The target is a ferrous iron transporter FeoA-like domain-containing protein from Bacillota.

Target sequence: MPLTMLSPGKEAKVNACRAKDTTKKFLEGLGIIPGVTISVISEFSGNLIVSIKGSRLALNRGVAQQVIVQV

Starting antibody Fv, numbered sequentially along each chain: VH: QVQLVQSGAEVKKPGASVKVSCKASGYIFDFYNMHWVRQAPGQGLEWMGRIDTADGDTKYAPRLQDRVTMTRDTSTSTVYMELSSLRSEDTAVYYCARGLVEGLDYWGQGTTVTVSS VL: DVVMTQSPLSLPVTLGQPASISCKSSQSVVNRVGNRFLNWFQQRPGQSPRRLIYWASNRASGVPDRFSGSGSGTDFTLKISRVEAEDVGVYYCMQYLHRPYTFGQGTRLEIK

Folding the sequences together gives this model.
């Protein structure tokens, strides 16, 4: 499911990233890669704050929808 | 460094449309929403709407929803705001502003739109 | 729409003295996890707005430490510990939890 469907406070594992080209490479450089645990800290106005490997990242909804997770 | 460079001033007649551009540089365009905020002469700030630059999703202020259209061109890192059926009260400076969770962190230089008979 | 009410609307201040601006919202601008969606902006004469404070109390990069923000729920304050000549301008609060995003009316800070 897209990361945008993960409820705040829930954890999931990254399955895939559907983003293209430089966006995908940049997300992978931030640690958003298959098998990594990700959680949603907060969501507002379509923007997400997520936690990955103890770091917080901000993603707009359009980017977050391209990260596919499994609970 | 982040820069937002807007198109030049416009003079329009009532009933016309205006399209303002905002070219972004210094960051990954897809990762931030772009907002539009206007300021009538001697007045405060009014949020007009925003576009998610990654998927093109838009949210508009209800007051303007029937007249405003926002689009983006990811190949040129440019956002456009079009306002139709112009009235004298649309005379304002129009700003683009980059936004995410920390809200409207960088602003363009502003574009003056004058609507006069 | 969430109404943002600033006071005072005009704020004459002597150089070197403190200044305080109130911003009150008609609804809470704090989400369920405690994030405060309240920013402060400064607009100097003839310039674009500049973000001073985000999340009610976080100073933006390059903003002098004489600026501070506080508050929660519906009640927020911007303080300037010692006003300097370059602080002249209009200050706006903005909420961005609820759509449409809304600004206060502005507070004009002047040196008297």
């Amino acid at each position: 499911m897209p990361l945008t469907m993960l409820s705040p406070g829930k954890e999931a594992k990254v399955n895939a990233c559907r983003a293209k080209d430089t966006t995908k490479k940049f997300l992978e450089g931030l640690g958003i890669i298959p098998g990594v645990t990700i959680s949603v800290i907060s969501e507002f106005s379509g923007n997400l704050i997520v936690s990955i490997k103890g770091s917080r990242l901000a993603l707009n909804r359009g980017v977050a929808q391209q990260v596919i997770v499994q609970v | 460094q982040v820069q937002l460079v807007q198109s030049g001033a416009e003079v329009k007649k009532p009933g016309a449309s205006v399209k303002v551009s905002c070219k972004a540089s210094g960051y990954i365009f897809d990762f931030y929403n772009m907002h539009w905020v206007r300021q009538a002469p001697g007045q405060g700030l009014e949020w007009m709407g925003r576009i998610d630059t990654a998927d093109g999703d838009t949210k508009y202020a209800p007051r303007l929803q029937d007249r405003v259209t926002m689009t983006r061109d990811t190949s040129t890192s440019t956002v456009y705001m079009e306002l139709s059926s112009l009235r004298s009260e649309d005379t304002a400076v129009y700003y683009c502003a980059r936004g995410l969770v920390e809200g409207l962190d960088y602003w363009g230089q502003g574009t003056t739109v004058t609507v006069s008979s | 729409d969430v109404v943002m009410t600033q006071s005072p609307l005009s704020l004459p201040v002597t150089l070197g003295q403190p200044a305080s601006i109130s911003c009150k919202s008609s609804q809470s601008v704090v989400n369920r996890v405690g994030n405060r969606f309240l920013n402060w902006f400064q607009q100097r004469p003839g310039q674009s707005p500049r973000r001073l404070i985000y999340w009610a109390s976080n100073r933006a990069s390059g903003v002098p430490d004489r600026f501070s923000g506080s508050g929660s729920g519906t009640d927020f304050t911007l303080k300037i510990s010692r006003v300097e000549a370059e602080d002249v301008g209009v200050y706006y609060c903005m909420q961005y939890l609820h759509r449409p995003y809304t600004f206060g009316q502005g507070t004009r800070l002047e040196i008297k």

All structures and binding outcomes here are computed predictions, not measurements.

## Design 1

Problem: What verdict would you give VH N33->H, VH D55->K and VL N35->D? In the starting parent, VH N33 hydrogen-bonds to target N47, VH D55 rests against target G62, and VL N35 grazes target S42.

Solution: Unfavourable; predicted binding drops sharply, and the parent stays. The antibody cannot be placed reliably, so its new contacts are unknown. Histidine may not fit where the smaller amide meets target N47, and lysine brings positive charge near target R61.

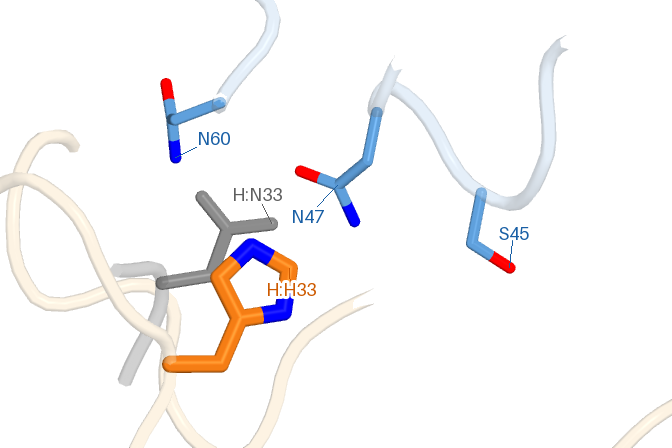
VH N33->H beside target S45, N47 and N60, with the old side chain gray, the new one orange and the target blue. Each close-up shows one of several predicted models, with close polar atoms joined by dashes; the text goes by what most predictions agree on, which may be fewer bonds.

## Design 2

Problem: Do VH N33->S and VH R50->E weaken or strengthen binding? The asparagine in CDR-H1 bonds to target N47, while the arginine in CDR-H2 only brushes target S45.

Solution: They greatly weaken predicted binding and are dropped. No dependable complex emerges. Serine may be too short to reach target N47, though the charge reversal could also be responsible.

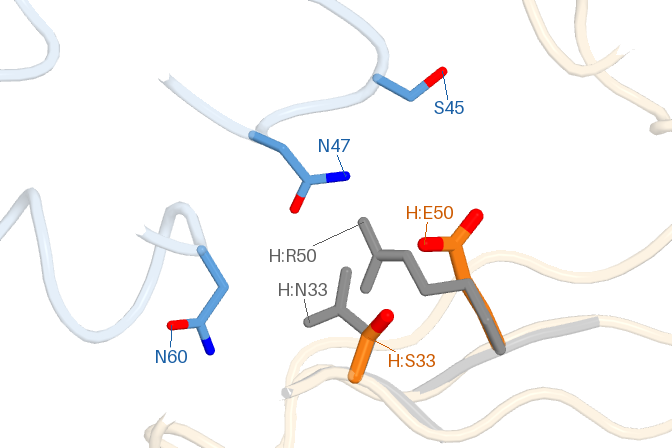
VH N33->S and VH R50->E, overlaid on the parent's pose near target S45, N47 and N60.

## Design 3

Problem: How should VH I28->D with VL N31->P rank against the parent? VH I28 lies against F26 on a target helix, and VL N31 skims target E43.

Solution: Far below it in predicted binding, so neither is kept. The binding geometry is unresolved. A carboxylate is probably a poor partner for an aromatic ring, and proline could distort CDR-L1.

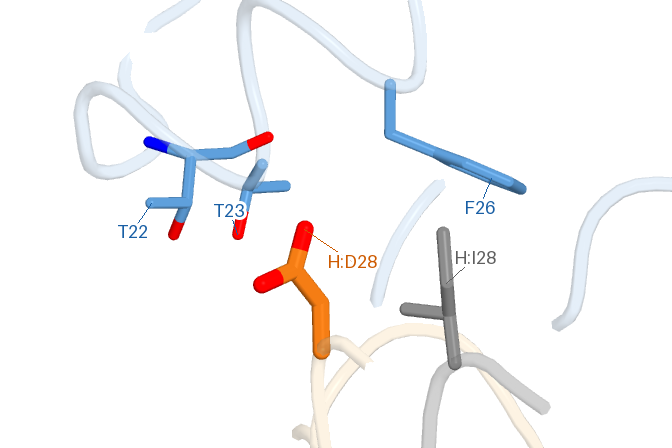
VH I28->D near target T22, T23 and F26.

## Design 4

Problem: What is your verdict on VH F31->T and VH N33->Y? In CDR-H1, the phenylalanine nestles against target T23, F26 and L27, and the asparagine bonds to target N47.

Solution: Unfavourable; modelled binding falls steeply, and the parent stands. There is no trustworthy structure to inspect. Threonine would cover much less of the hydrophobic helix face, while tyrosine may crowd the polar site at target N47.

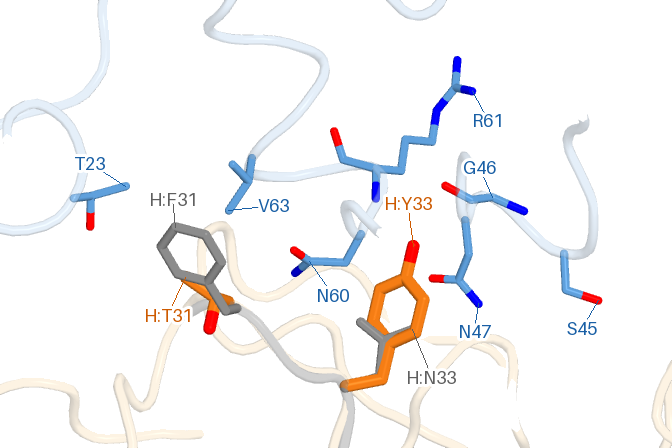
VH F31->T and VH N33->Y, superimposed on the parent's pose near target T23, N47, N60 and V63.

## Design 5

Problem: Do VH V101->L, VL N31->D and VL R99->S weaken or strengthen binding? VH V101 sits on target strand residues F44, I49 and A58. VL N31 and VL R99 lightly touch target E43 and S45, respectively.

Solution: They greatly strengthen predicted binding, and this design becomes the parent. VL D31 now hydrogen-bonds to target S42, while VH L101 and VL S99 keep their predecessors' partners. Elsewhere, VH A54 meets target V63, VL V33 meets target I41, and the VL L97 backbone bonds to target S45. Better seating of the VL loops may explain the gain, but no single mutation can be credited.

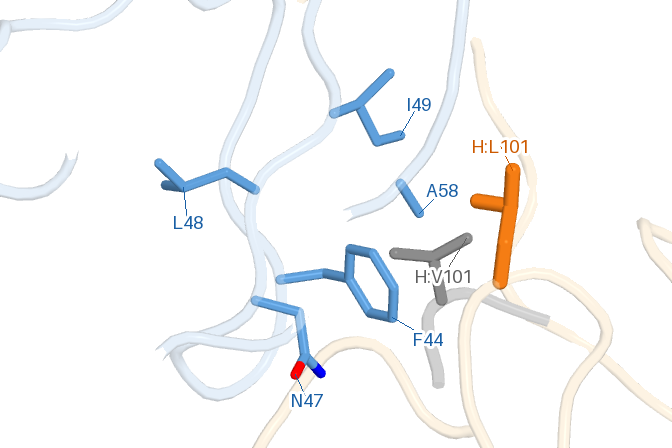
VH V101->L among target F44, I49 and A58.

## Design 6

Problem: Where should VH N33->T with VH D52->Y rank against the new parent? VH N33 bonds to target N47. VH D52 presses against target N60 and hydrogen-bonds both to it and to the backbone of target R61 and G62.

Solution: Far below in computed binding; both are discarded. The antibody finds no convincing placement. Aspartate suits the exposed backbone NH groups at the start of a helix, and a bulky tyrosine probably cannot reproduce that network.

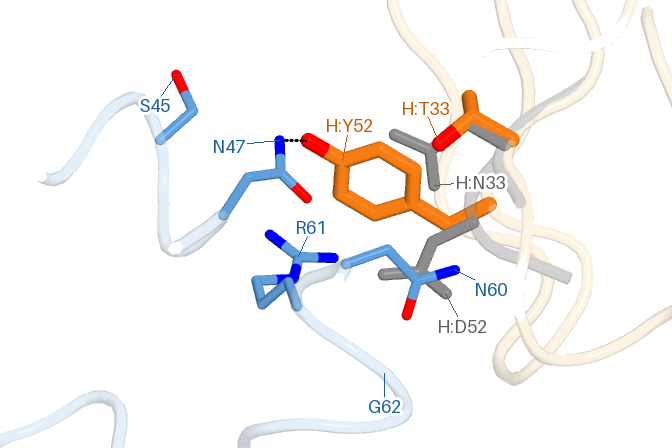
VH D52->Y and VH N33->T near target N47, N60, R61 and G62.

## Design 7

Problem: What verdict fits VH D52->Q, VL Y96->F and VL H98->N? VH D52 bonds to target N60, R61 and G62. VL Y96 contacts target F44 and bonds through its backbone to target S45, which VL H98 grazes.

Solution: Unfavourable; expected binding plunges, leaving the parent in place. The new contacts cannot be read reliably. Glutamine is longer than aspartate and uncharged, so it may fit the helix end poorly, although the CDR-L3 mutations could contribute.

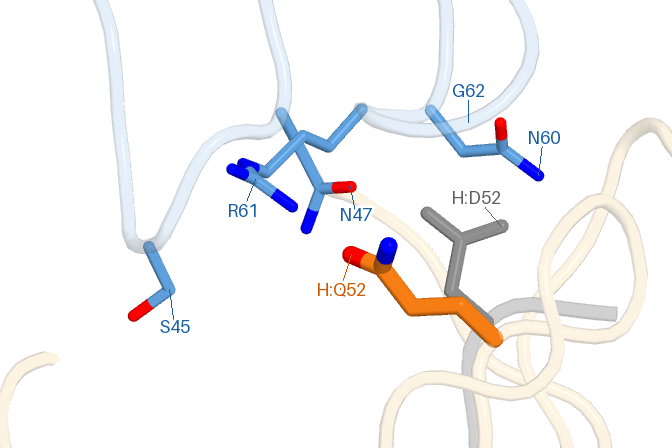
VH D52->Q beside target N60, R61 and G62.

## Design 8

Problem: Do VL F37->V and VL Y101->L weaken or strengthen binding? These aromatic residues lean on target F44 and S45, respectively.

Solution: They weaken predicted binding and are not kept. VL V37 still meets target F44, now joined by VL D31, but VL L101 scarcely reaches target S45. Gone are the VH D55 salt bridge to target R61, the VH L100 contact with target N47 and the VL L97 backbone bond to target S45. Smaller side chains may let the whole interface shift.

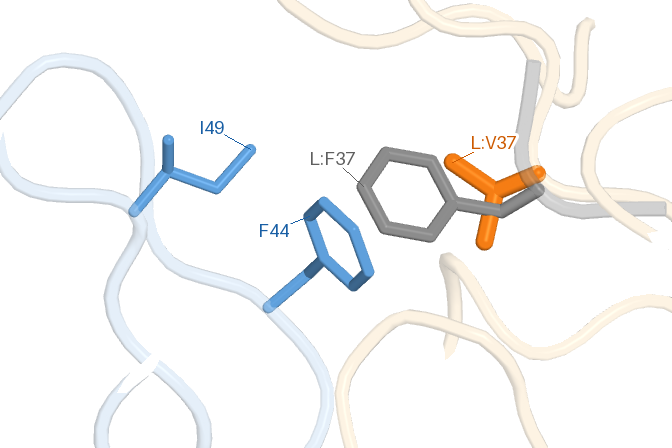
VL F37->V next to target F44 and I49.

## Design 9

Problem: How would you rank VH D30->K, VH L100->I and VL D31->K against the parent? VH D30 bonds to target T23 and, through its backbone, to target N60. VH L100 covers target N47, A58 and N60, and VL D31 bonds to target S42.

Solution: Far below in modelled binding, so the parent continues. No reliable pose is found. The two charge reversals may disrupt short polar contacts, and isoleucine's branch near the backbone could fit CDR-H3 less well.

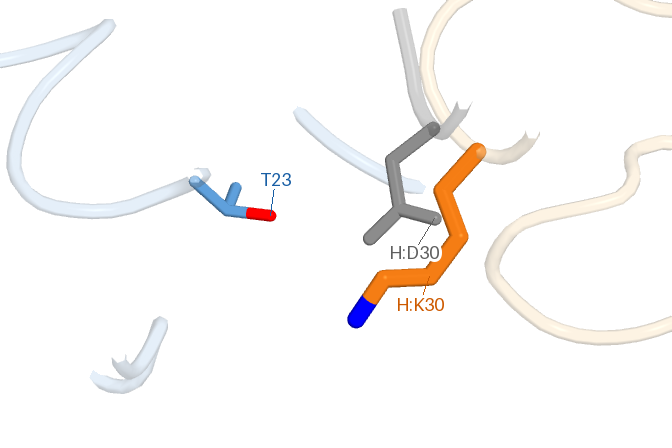
VH D30->K near target T23.

## Design 10

Problem: What verdict would you give VH D30->L, VH D57->N and VL Y96->W? VH D30 bonds to target T23 and N60, VH D57 forms a salt bridge with target R61, and VL Y96 contacts target F44 and S45.

Solution: Unfavourable; predicted binding goes far down, and all three are dropped. The complex is too uncertain to interpret. Neutralising VH D57 would remove its salt bridge, leucine puts a greasy group in a polar spot, and tryptophan may crowd CDR-L3.

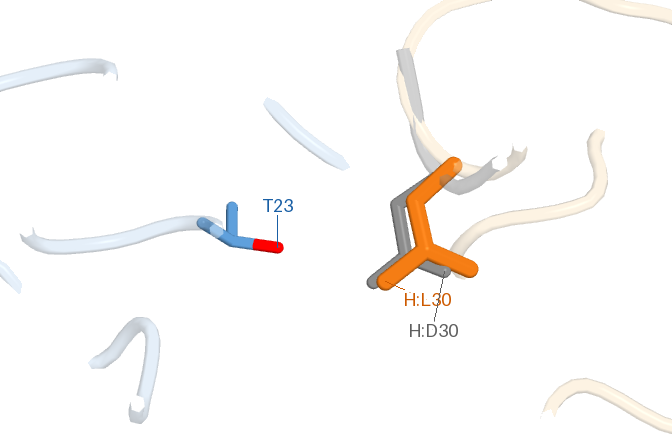
VH D30->L beside target T23.

## Design 11

Problem: Do VH Y32->Q, VH N33->Q and VL H98->T weaken or strengthen binding? VH N33 bonds to target N47, whereas VH Y32 and VL H98 only brush target N60 and S45, respectively.

Solution: They severely weaken computed binding, and the parent remains. No clear docking arrangement appears. Glutamine keeps the amide of VH N33 but extends it, so reach may matter, though the two lost rings might also have supported their loops.

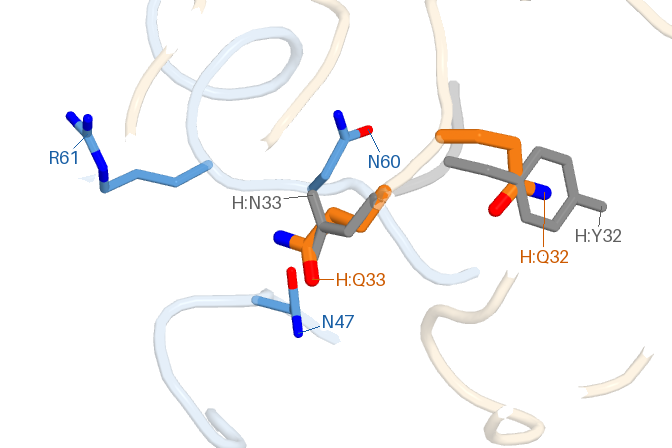
VH N33->Q and VH Y32->Q, laid over the parent's pose near target N47, N60 and R61.

## Design 12

Problem: How should VH F31->Y, VH Y32->K and VL S99->N rank against the parent? VH F31 lies among target T23, F26, L27 and V63. The other two make glancing contact with target N60 and S45, respectively.

Solution: Below it in predicted binding; none is retained. VH Y31 keeps target F26 but trades its other partners for target L59 and a hydrogen bond to the target A58 backbone. VH K32 stays peripheral, and VL N99 settles against target S45. VH I28 gains target T23 and VH L100 gains target L59, while VH A54 loses target V63. The hydroxyl may draw the ring out of its hydrophobic seat, at a cost the new bond does not repay.

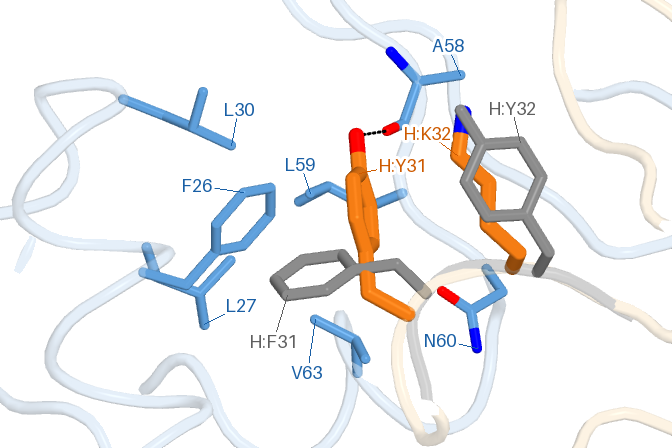
VH F31->Y and VH Y32->K among target F26, L27, A58, L59, N60 and V63.

## Design 13

Problem: What is your verdict on VH Y32->W with VL F37->V? The tyrosine skims target N60, and the phenylalanine rests on target F44.

Solution: Unfavourable; modelled binding falls a long way, and the parent holds. Both new residues keep those contacts, but VL D31 loses its bond to target S42, and VL V33 slides from target I41 to S42. CDR-L1 seems to have shifted. Both designs carrying VL V37 fare poorly, suggesting that valine is an inadequate replacement for the ring.

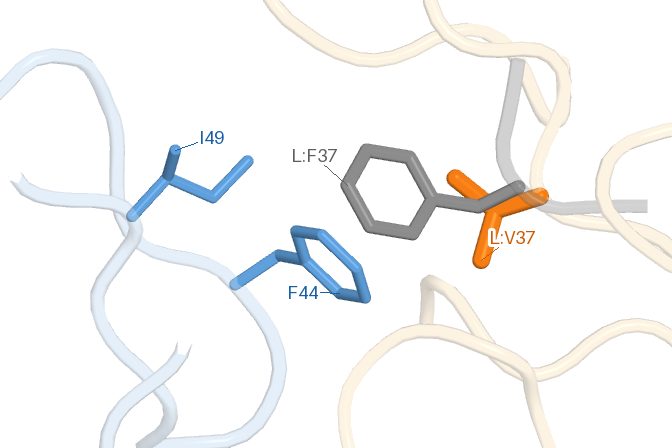
VL F37->V facing target F44 and I49.

## Design 14

Problem: Do VH L101->V and VL N58->K weaken or strengthen binding? The first restores the starting residue where leucine touches target F44, I49 and A58. VL N58, in CDR-L2, has no consistent target contact.

Solution: They strengthen predicted binding, and this design becomes the parent. VH V101 keeps target F44 and A58 but gives up I49, and VL K58 has no steady partner either. The contacts do not explain the gain. It does suggest that leucine was not essential to design 5's improvement.

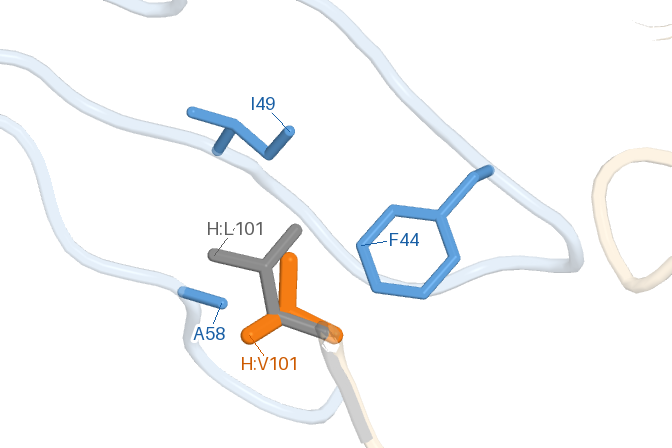
VH L101->V near target F44, I49 and A58.

## Design 15

Problem: Where do VH D30->E, VL L97->S and VL Y101->L rank against this parent? VH D30 bonds to target T23 and N60. VL L97 touches target F44 and bonds through its backbone to target S45, on which VL Y101 rests.

Solution: About level in expected binding, so the parent is kept. VH E30 loses target T23 but retains its backbone bond to target N60. VL S97 keeps only the backbone-to-backbone bond with target S45, which VL L101 hardly reaches. New contacts from VH L100 to target F44 and VL F37 to target I49 may compensate. The bond to target T23 appears dispensable here.

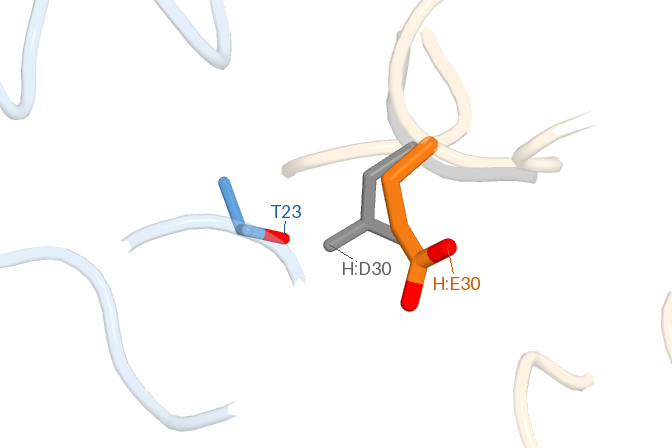
VH D30->E next to target T23.

## Design 16

Problem: What verdict fits VH D52->N, VL L97->S and VL S99->W? VH D52 bonds to target N60, R61 and G62, VL L97 engages target F44 and S45, and VL S99 grazes target S45.

Solution: Unfavourable; computed binding drops heavily, and none carries forward. No credible complex results. VL L97->S was tolerated in design 15, so suspicion falls on the others. The helix end may need a charge that asparagine lacks, or tryptophan may be too large beside target S45.

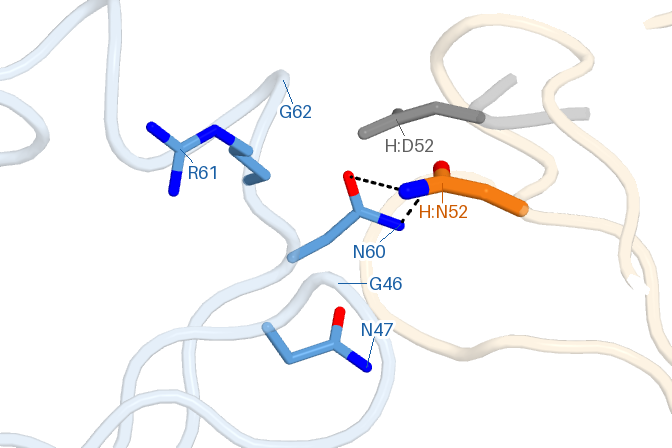
VH D52->N near target N47, N60, R61 and G62.

## Design 17

Problem: Do VL F37->Y and VL Y96->N weaken or strengthen binding? VL F37 lies against target F44, and the VL Y96 backbone bonds to target S45.

Solution: They greatly weaken predicted binding, and the parent stays. VL Y37 still meets target F44, but VL N96 loses the backbone bond and merely brushes that same ring. Target N47 passes from VH L100 to VH V101, while the links from VH D55 to target R61 and VL D31 to target S42 disappear. The VL Y96 ring may help position the loop, though the added hydroxyl at VL 37 could also disturb the fit.

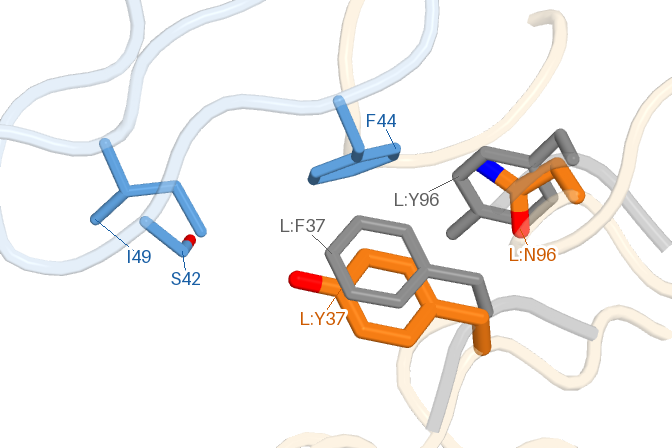
VL F37->Y and VL Y96->N beside target S42, F44 and I49.

## What the target wants

Design 14 is the best overall, with predicted binding far above the start. It carries VL N31->D, VL N58->K and VL R99->S, with VH back to its starting sequence.

Final sequence: VH: QVQLVQSGAEVKKPGASVKVSCKASGYIFDFYNMHWVRQAPGQGLEWMGRIDTADGDTKYAPRLQDRVTMTRDTSTSTVYMELSSLRSEDTAVYYCARGLVEGLDYWGQGTTVTVSS VL: DVVMTQSPLSLPVTLGQPASISCKSSQSVVDRVGNRFLNWFQQRPGQSPRRLIYWASKRASGVPDRFSGSGSGTDFTLKISRVEAEDVGVYYCMQYLHSPYTFGQGTRLEIK

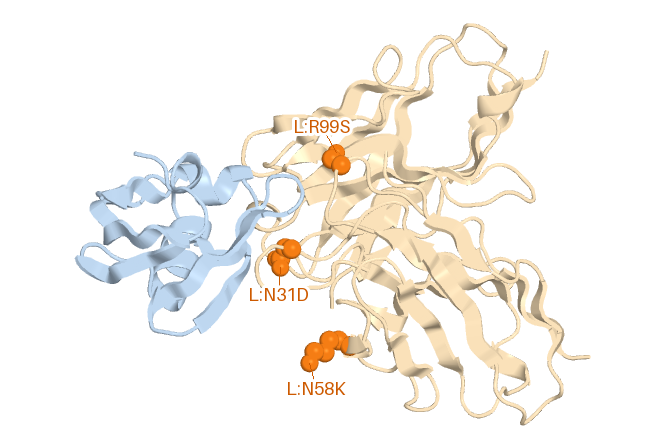
The final complex, with the target pale blue, the binder pale orange and side chains that differ from the start as orange spheres.

Because mutations always come in groups, the preference at each position is an inference. The predictions favour hydrophobic cover on two patches. VH I28 and VH F31 meet the helix around target F26, while VH L100, VH V101 and VL F37 cover the strands around target F44 and A58. Phenylalanine looks best at both aromatic positions, and either valine or leucine can serve at VH 101.

They also favour short polar side chains: VH N33 for target N47, VH D52 for target N60 and the adjoining helix backbone, VH D55 for target R61, and VL D31 for target S42. The backbones of VL Y96 and VL L97 hold target S45. There appears to be some room for glutamate at VH 30 and smaller residues at VL 97 and VL 101, at least in combination.

The predictions argue against replacing VH N33 or VH D52, turning interface aspartates into lysines, putting a charge against target F26, or altering the rings of VH F31, VL F37 and VL Y96.